# An antibody Fv against a Bacteroidota copper chaperone

The target is a copper chaperone from Bacteroidota, or possibly one domain of it: MDALPQKTVLIFKTNIKHHDDVSVVTPLLNQTHGIHQWNVATDDVDKVLRIETFQLQADEIINLINSAGYHCEEFLY

The starting Fv, with VH and VL each numbered sequentially: VH: DVKLVESGGGLVKLGGSLKLSCAASGFAFGQIPMSWVRQTPEKRLELVAVIDPVGYEAYYPDTVKGRFTISRDNAQNTLYLQMSSLKSEDTALYYCARVLISISTGRYYWGQGTTLTVSS VL: DVVMTQTPLSLPVSLGDQASISCRSSQSLVNSKGNNYLHWYLQKPGQSPKLLIYKASNRASGVPDRFSGSGSGTDFTLKISRVEAEDLGVYFCSQTLQKPQTFGGGTKLEIK

A model of the two together, with the target as the first chain:
């Protein structure tokens, strides 16, 4: 069995703008099984959330971020 | 402010090779998928490569698959396009692009382009 | 790949005219949620293309309301109600439903 699962990168537009916003989402993202790495670029024009995962789908991330009270929309590329 | 600066274009013979570079600044380059889009002398636009933010996967249309390789160096905020087995139809202005379509800003960022001319 | 066909290739107008540009795709651009992933760009002379209309009918930020997009599925139209000098250039449609992103052949809007 030579093929490794491909790590995928999910990209989202958000309104996570301030350090307080990041503090709200940080524990939610850190506790989510299947997220290998994440980052929010709050100084980016789109406040981009990047999720590296082997198995999670975009809808799971969108639901998580929406449940915390923030906008989250998948970028297509 | 977002800035994308392409370089490395020039005149190359049929079957030759050339590597393009793109210096990026003003945005979170390592978080963003990037692409190369070319515009032919007839003004047609064609995406020729796209790469995910960390460089795990790249996608190419059939017209260039196997001849072009996109890569990125996130430490230096630089995108690359290695081109080989060049054909006359590869003559174009090559743009480096931040390919995210954002509905809230309506912005889509391109550089000014670098020209490749393939001569017979 | 999804083939995008634009007509006309050249559209000569007088300032103040209405202009209409057609884009047709070889496959439906509607996703399962009913969104059309068809976008319009304007490339003014000496500039890179800039987004004008996204998802068939939504104006990008700062785009005047004289621009409107319509259509669904495979047939789309961009209309300019009264052409101004700043509207001259080449218009492209593009789709992002299926990889890779593909573009129409362009329509040059120019003065008669």
């Amino acid at each position: 069995m030579d093929a490794l699962p491909q790590k995928t990168v999910l990209i989202f537009k958000t309104n996570i703008k301030h350090h307080d916003d990041v503090s709200v989402v940080t524990p939610l993202l850190n506790q989510t099984h299947g997220i290998h790495q994440w980052n929010v670029a709050t100084d980016d024009v789109d406040k981009v959330l990047r999720i590296e995962t082997f198995q999670l789908q975009a809808d799971e991330i969108i639901n998580l971020i929406n449940s915390a009270g923030y906008h989250c929309e998948e970028f297509l590329y | 402010d977002v800035k994308l600066v392409e370089s490395g274009g020039g005149l190359v013979k049929l079957g030759g090779s050339l590597k393009l570079s793109c210096a990026a600044s003003g945005f979170a380059f390592g978080q963003i998928p990037m692409s190369w889009v070319r515009q032919t002398p007839e003004k047609r636009l064609e995406l020729v490569a796209v790469i995910d933010p960390v460089g795990y996967e790249a996608y190419y249309p059939d017209t260039v698959k196997g001849r072009f390789t996109i890569s990125r160096d996130n430490a230096q905020n630089t995108l690359y396009l290695q081109m080989s087995s060049l054909k006359s139809e590869d003559t174009a202005l090559y743009y480096c692009a931040r390919v995210l379509i954002s509905i809230s800003t309506g912005r889509y960022y391109w550089g000014q382009g670098t020209t490749l001319t393939v001569s017979s | 790949d999804v083939v995008m066909t634009q007509t006309p290739l050249s559209l000569p107008v007088s300032l103040g005219d209405q202009a209409s540009i057609s884009c047709r795709s070889s496959q439906s651009l509607v996703n399962s949620k009913g969104n059309n992933y068809l976008h319009w760009y304007l490339q003014k002379p000496g500039q890179s293309p800039k987004l004008l209309i996204y998802k068939a009918s939504n104006r990008a930020s700062g785009v005047p309301d004289r621009f409107s997009g319509s259509g669904s599925g495979t047939d789309f139209t961009l209309k300019i109600s009264r052409v101004e000098a700043e509207d001259l250039g080449v218009y492209f449609c593009s789709q992002t439903l299926q990889k890779p992103q593909t573009f129409g052949g362009g329509t040059k809007l120019e003065i008669k």

All structures here are models, and every effect on binding is a prediction drawn from them, not a measurement.

## The heavy-chain loops and CDR-L1

For VH Y109L, the prediction is no real difference in binding. The CDR-H3 tyrosine only grazes target V45, and leucine finds no steady partner, so this position appears to contribute little. The starting design remains the template, the best design so far, on which each variant is built.

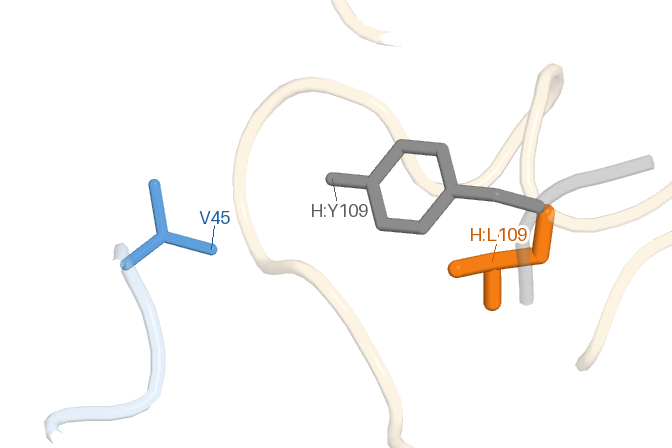
VH Y109L beside target V45, with the old side chain in gray, the new one in orange and the target in blue. Here and below, any dashes link polar atoms that lie close in one sampled model; the text counts only contacts that most of the models share.

Adding VH P33A, P53I and R98Y should make binding far weaker. In the template, VH P33 rests on target I11 and Y77, VH P53 rests on target V9 and I11, and VH R98 forms salt bridges with target D44 and D46. The variant yields no reliable model of the complex. It removes two rigid nonpolar rings and a complementary charge at once, and any of these losses could be responsible.

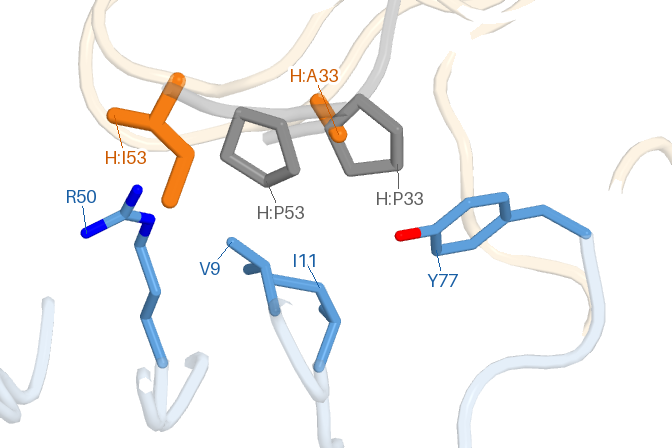
VH P53I and P33A with target V9, I11, R50 and Y77.

With VH Q31Y and VL N31R, predicted binding is better than the template's. In CDR-H1, glutamine lies against target N39, A41 and R50 and hydrogen-bonds to R50. Tyrosine spreads across all three plus V40 and V48, while the VH G30 backbone now bonds to R50. In CDR-L1, an asparagine with no steady partner becomes an arginine that pairs with target E74 and leans on L76. Broader coverage and the new charge pair may both help, although VH R98 loses its bridge to target D44. Both mutations enter the template.

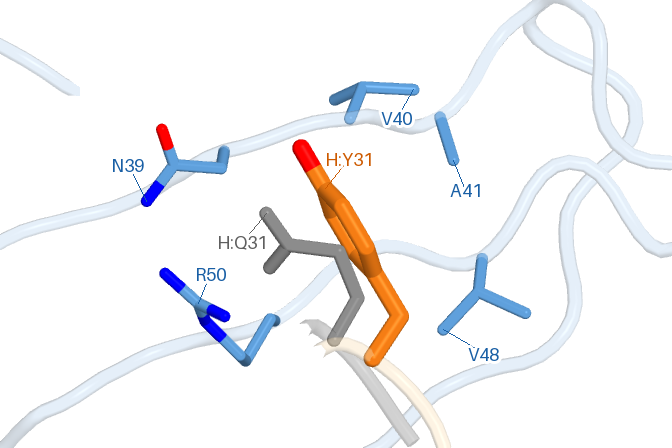
VH Q31Y with target N39, V40, A41, V48 and R50.

## CDR-H3 and CDR-H1 side chains

The next variant, VH I101F, is predicted to bind about as tightly as the template. Isoleucine sits against target F75, whereas phenylalanine only brushes F75 and D46. The larger ring apparently finds no better seat in this loop, and the mutation is not kept.

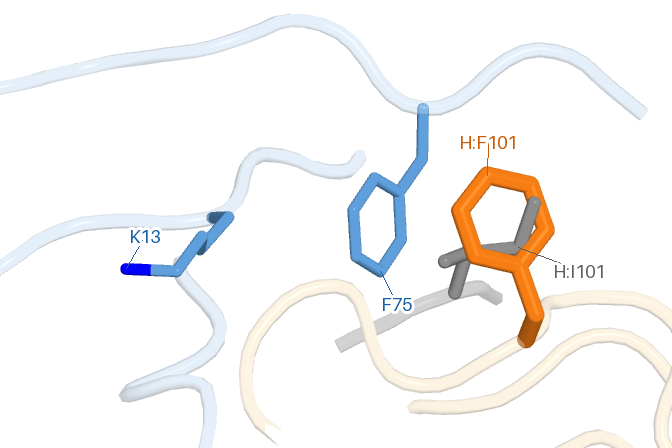
VH I101F with target K13 and F75.

As for VH Y31L, the models have it binding more loosely. Leucine retains target N39, A41 and R50 but misses V40 and V48, and several CDR-H2 contacts lapse. Salt bridges gained elsewhere do not compensate. Because this is a single mutation, it suggests that the broad tyrosine ring suits these strands better than a shorter, branched side chain.

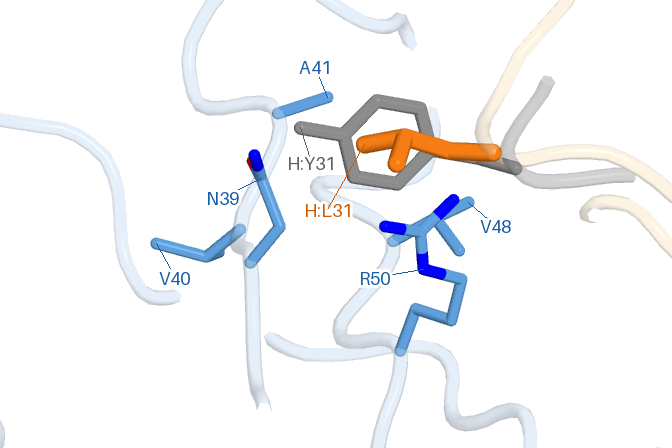
VH Y31L with target N39, V40, A41, V48 and R50.

For binding, VH L100K with I101R is predicted to be harmful. Lysine exchanges leucine's contacts with target I11 and F75 for a salt bridge to D46, and arginine scarcely reaches F75, where isoleucine sat. Two positive charges may fit poorly on a nonpolar patch bordered by target K13. A new salt bridge does not guarantee a gain.

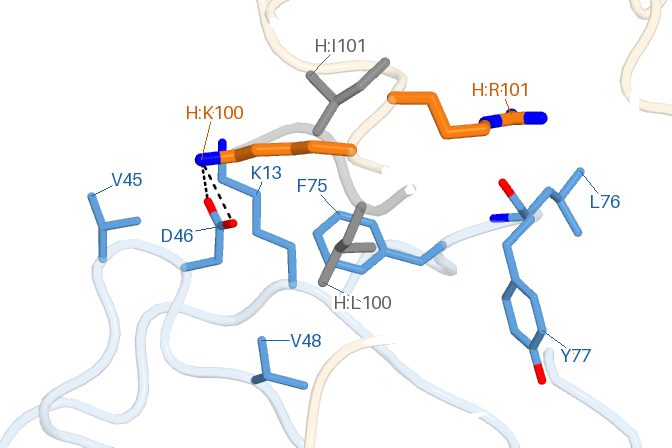
VH L100K and I101R with target K13, V45, D46, V48, F75, L76 and Y77.

## The first and second CDRs

For VH D52V with VL N35E, the computed call is worse binding. The CDR-H2 aspartate touches target V9 and Y77, while valine only skims Y77. VL position 35 has no steady contact before or after. The Fv shifts on the target, pulling VH Y31 off target V40 and V48 and breaking the bond from VH G30 to target R50. Aspartate may help shape its loop, though the VL mutation could also cause the shift.

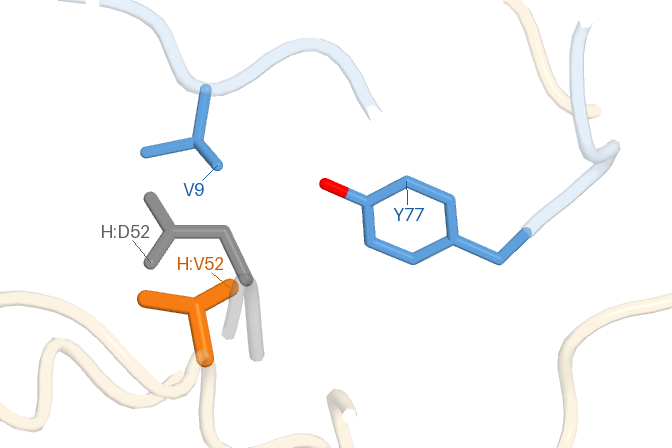
VH D52V with target V9 and Y77.

Introducing VH I32L, VH P33Y and VL K33I is expected to weaken binding greatly. VH I32 and VL K33 make only glancing contacts in the template, but VH P33 sits directly on target I11 and Y77. No dependable pose emerges for the variant. A bulky tyrosine in the proline's place is a plausible cause, although it is not tested alone.

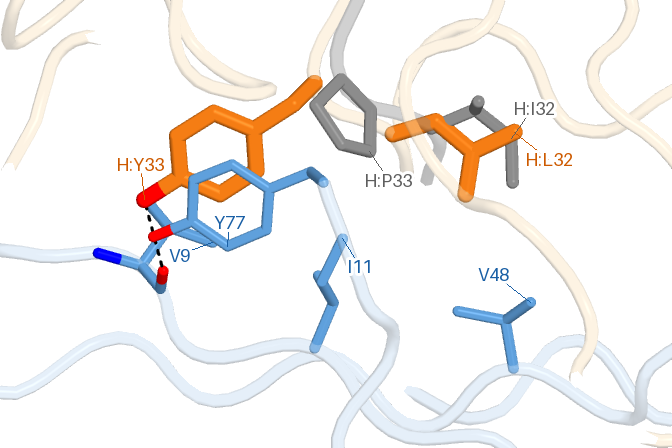
VH P33Y and I32L with target V9, I11, V48 and Y77.

After VH Y31F, D52K and Y56S, modeled binding is far worse than the template's. Phenylalanine keeps target N39, V40 and A41 but loses V48 and R50. Lysine leaves target V9 and hardly meets Y77. Serine replaces a tyrosine that both hydrogen-bonds to target K7 and E52 and lies against K7, V9 and E52, and it preserves none of this. The pose shifts, probably because neighboring anchors weaken together.

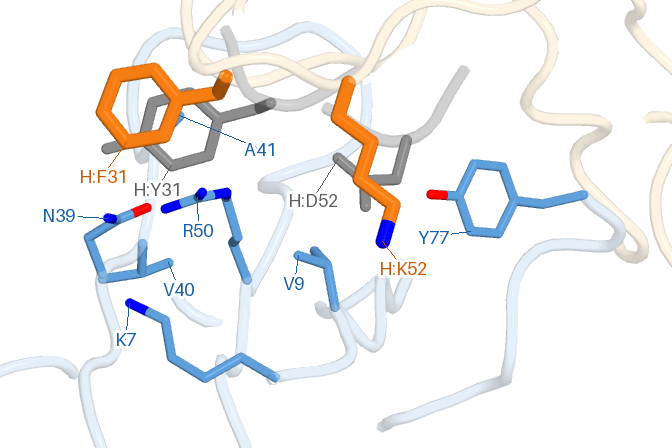
VH Y31F and D52K with target K7, V9, N39, V40, A41, R50 and Y77.

## The third CDRs and the target's C-terminal end

The variant carrying VH V99P is predicted to bind more tightly than the template. Proline rests on target Y77 just as valine does, and VH L100 now reaches that ring while VH D52 leaves it. So small an exchange hardly explains the result. Proline restricts the backbone, however, and may hold CDR-H3 in a shape suited to binding. The mutation joins the template.

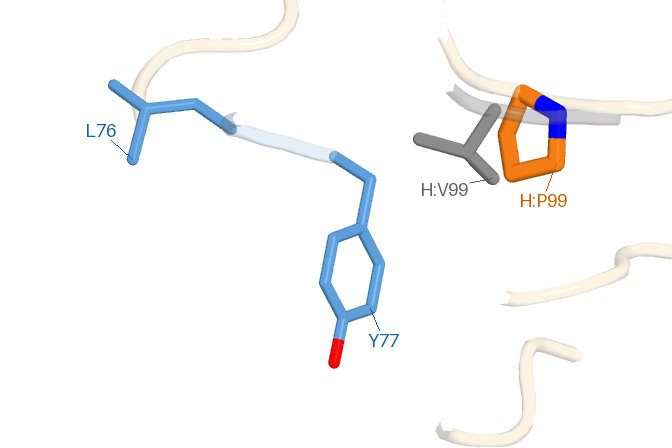
VH V99P with target L76 and Y77.

In the case of VH S102R, the models point to looser binding. Serine hydrogen-bonds to target D46. Arginine might seem a natural partner for that acid, yet it only grazes V45 and D46, and VH L100 slips off target Y77. The long side chain probably fits badly at such close range.

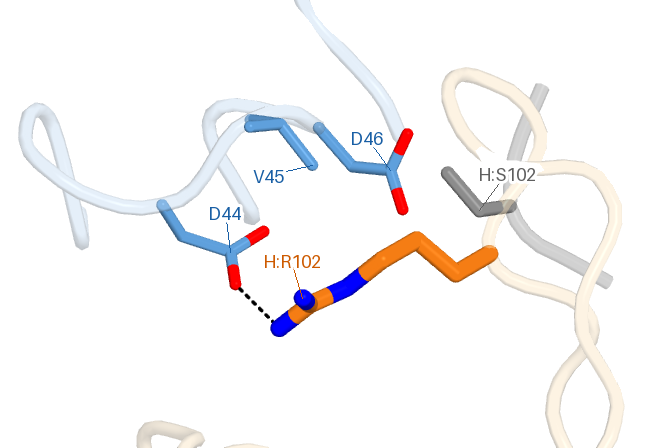
VH S102R with target D44, V45 and D46.

The combination of VH Y108G, VL K99R and VL Q101R is computed to be detrimental. VL R99 keeps lysine's contact with target Y77 and adds a hydrogen bond to its backbone, while the other two positions have no steady contact in either form. Meanwhile, VH V50 and P99 lose target Y77, and VH L100 loses target I11. The disturbed packing may outweigh the added bond.

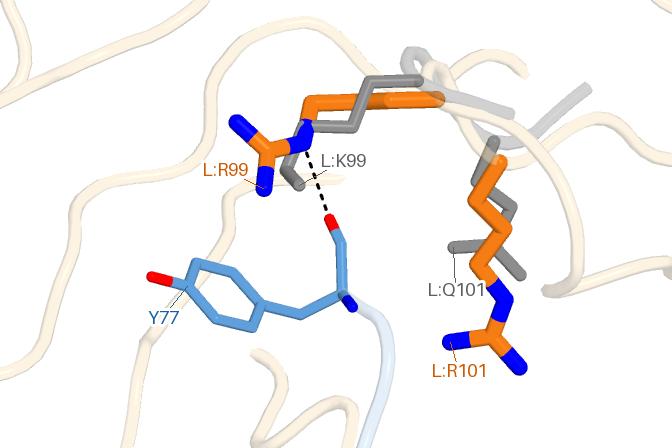
VL K99R and Q101R with target Y77.

For VH L100P, I101F and Y108G, the predicted call is better binding. Proline gives up leucine's contacts with target I11, F75 and Y77, and position 108 still has no steady partner. Phenylalanine, however, settles against target K13 and F75, where isoleucine makes only a faint contact with F75, and VH P33 also gains F75. Since I101F alone was neutral on an earlier template, the consecutive prolines may reshape the loop to seat the ring. Credit belongs to the combination, and all three mutations are carried forward.

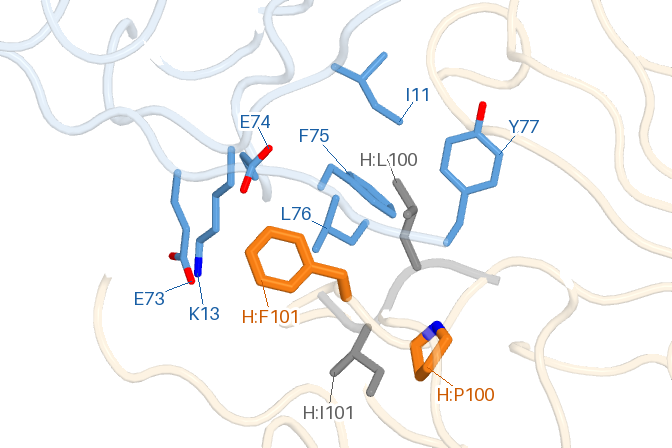
VH I101F and L100P with target I11, K13, E73, E74, F75, L76 and Y77.

## CDR-H2 and the surrounding loops

Adding VH D52Y, V54P and E57S should leave binding much weaker. In the template, VH D52 touches target V9, VH V54 covers target V9, R50 and E52, and VH E57 meets target Q6. The variant cannot be placed on the target with confidence. Extra bulk at 52 and a second proline beside VH P53 could each distort CDR-H2.

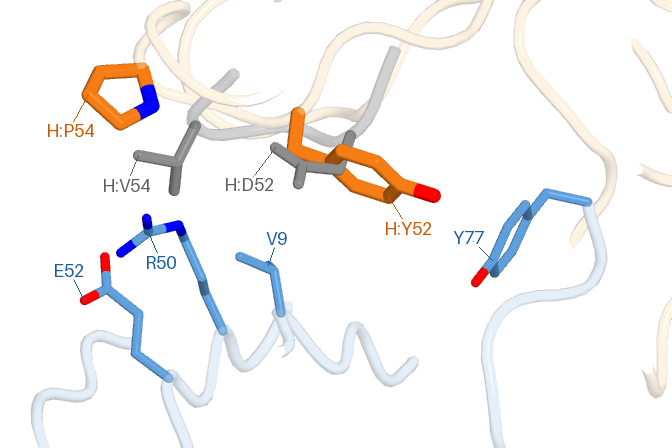
VH V54P and D52Y with target V9, R50, E52 and Y77.

Following VH P53N and F101Y, predicted binding falls far below the template's. Asparagine abandons proline's seat on target V9 and I11 and lies against R50, which loses its bond to VH G30. Tyrosine keeps target F75 and hydrogen-bonds to E73, but leaves K13. Losing the compact nonpolar contact at 53 is a likely cost, though the two effects cannot be separated.

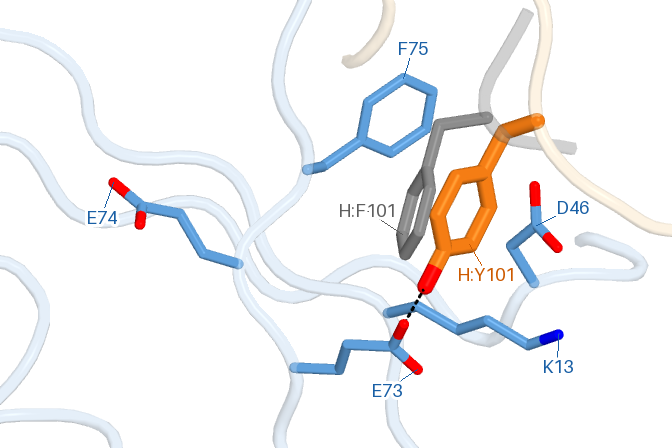
VH F101Y with target K13, D46, E73, E74 and F75.

The variant with VH F27G and VL K33M is expected to bind about as well as the template. The original side chains only brush target D44 and N66, respectively, and neither replacement makes a steady contact. Both positions appear peripheral. A new hydrogen bond from VL T96 to the target L76 backbone brings no clear gain, and the template stands.

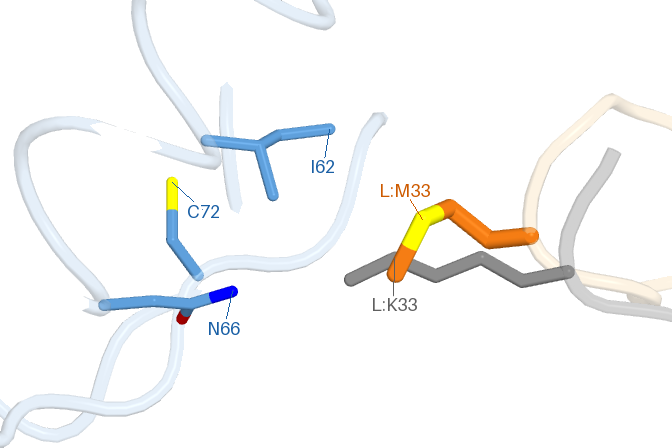
VL K33M with target I62, N66 and C72.

## What the target wants

The best design carries VH Q31Y, V99P, L100P, I101F and Y108G with VL N31R. It has a confidently modeled interface and is predicted to bind far better than the starting Fv.

Its sequence is: VH: DVKLVESGGGLVKLGGSLKLSCAASGFAFGYIPMSWVRQTPEKRLELVAVIDPVGYEAYYPDTVKGRFTISRDNAQNTLYLQMSSLKSEDTALYYCARPPFSISTGRGYWGQGTTLTVSS VL: DVVMTQTPLSLPVSLGDQASISCRSSQSLVRSKGNNYLHWYLQKPGQSPKLLIYKASNRASGVPDRFSGSGSGTDFTLKISRVEAEDLGVYFCSQTLQKPQTFGGGTKLEIK

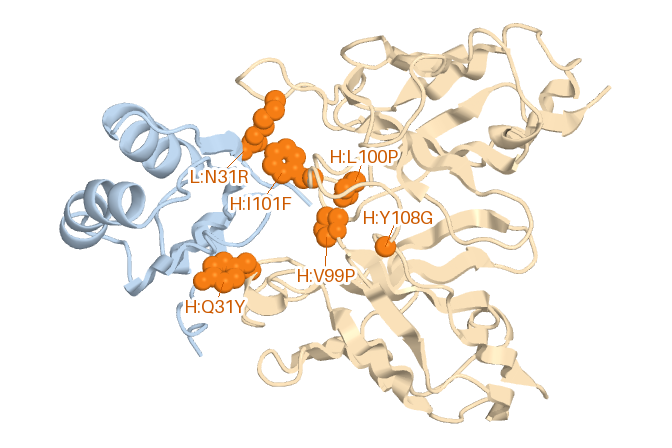
The final complex, with the target in pale blue, the Fv in pale orange and side chains that differ from the start as orange spheres.

The predictions favor compact nonpolar side chains over target V9, I11, F75 and Y77, supplied by prolines at VH 33, 53 and 99 and valine at VH 54. Aromatic residues cover the flanks: VH Y31 across target N39, V40, A41, V48 and R50, VH Y56 at target K7 and E52, and VH F101 at target K13 and F75, in a loop that also carries VH P100 and G108. Positive side chains meet the acidic rim, pairing VH R98 with target D46, VL R31 with target E74 and VL K55 with target E73.

The models disfavor leucine at VH 31, arginine at VH 102 and paired positive charges at VH 100 and 101. Every variant replacing VH P33, D52 or P53 is also predicted to bind worse, though always alongside other mutations, so these residues are best retained. Throughout, an added hydrogen bond or salt bridge seems a poor trade when it disturbs the packing around it.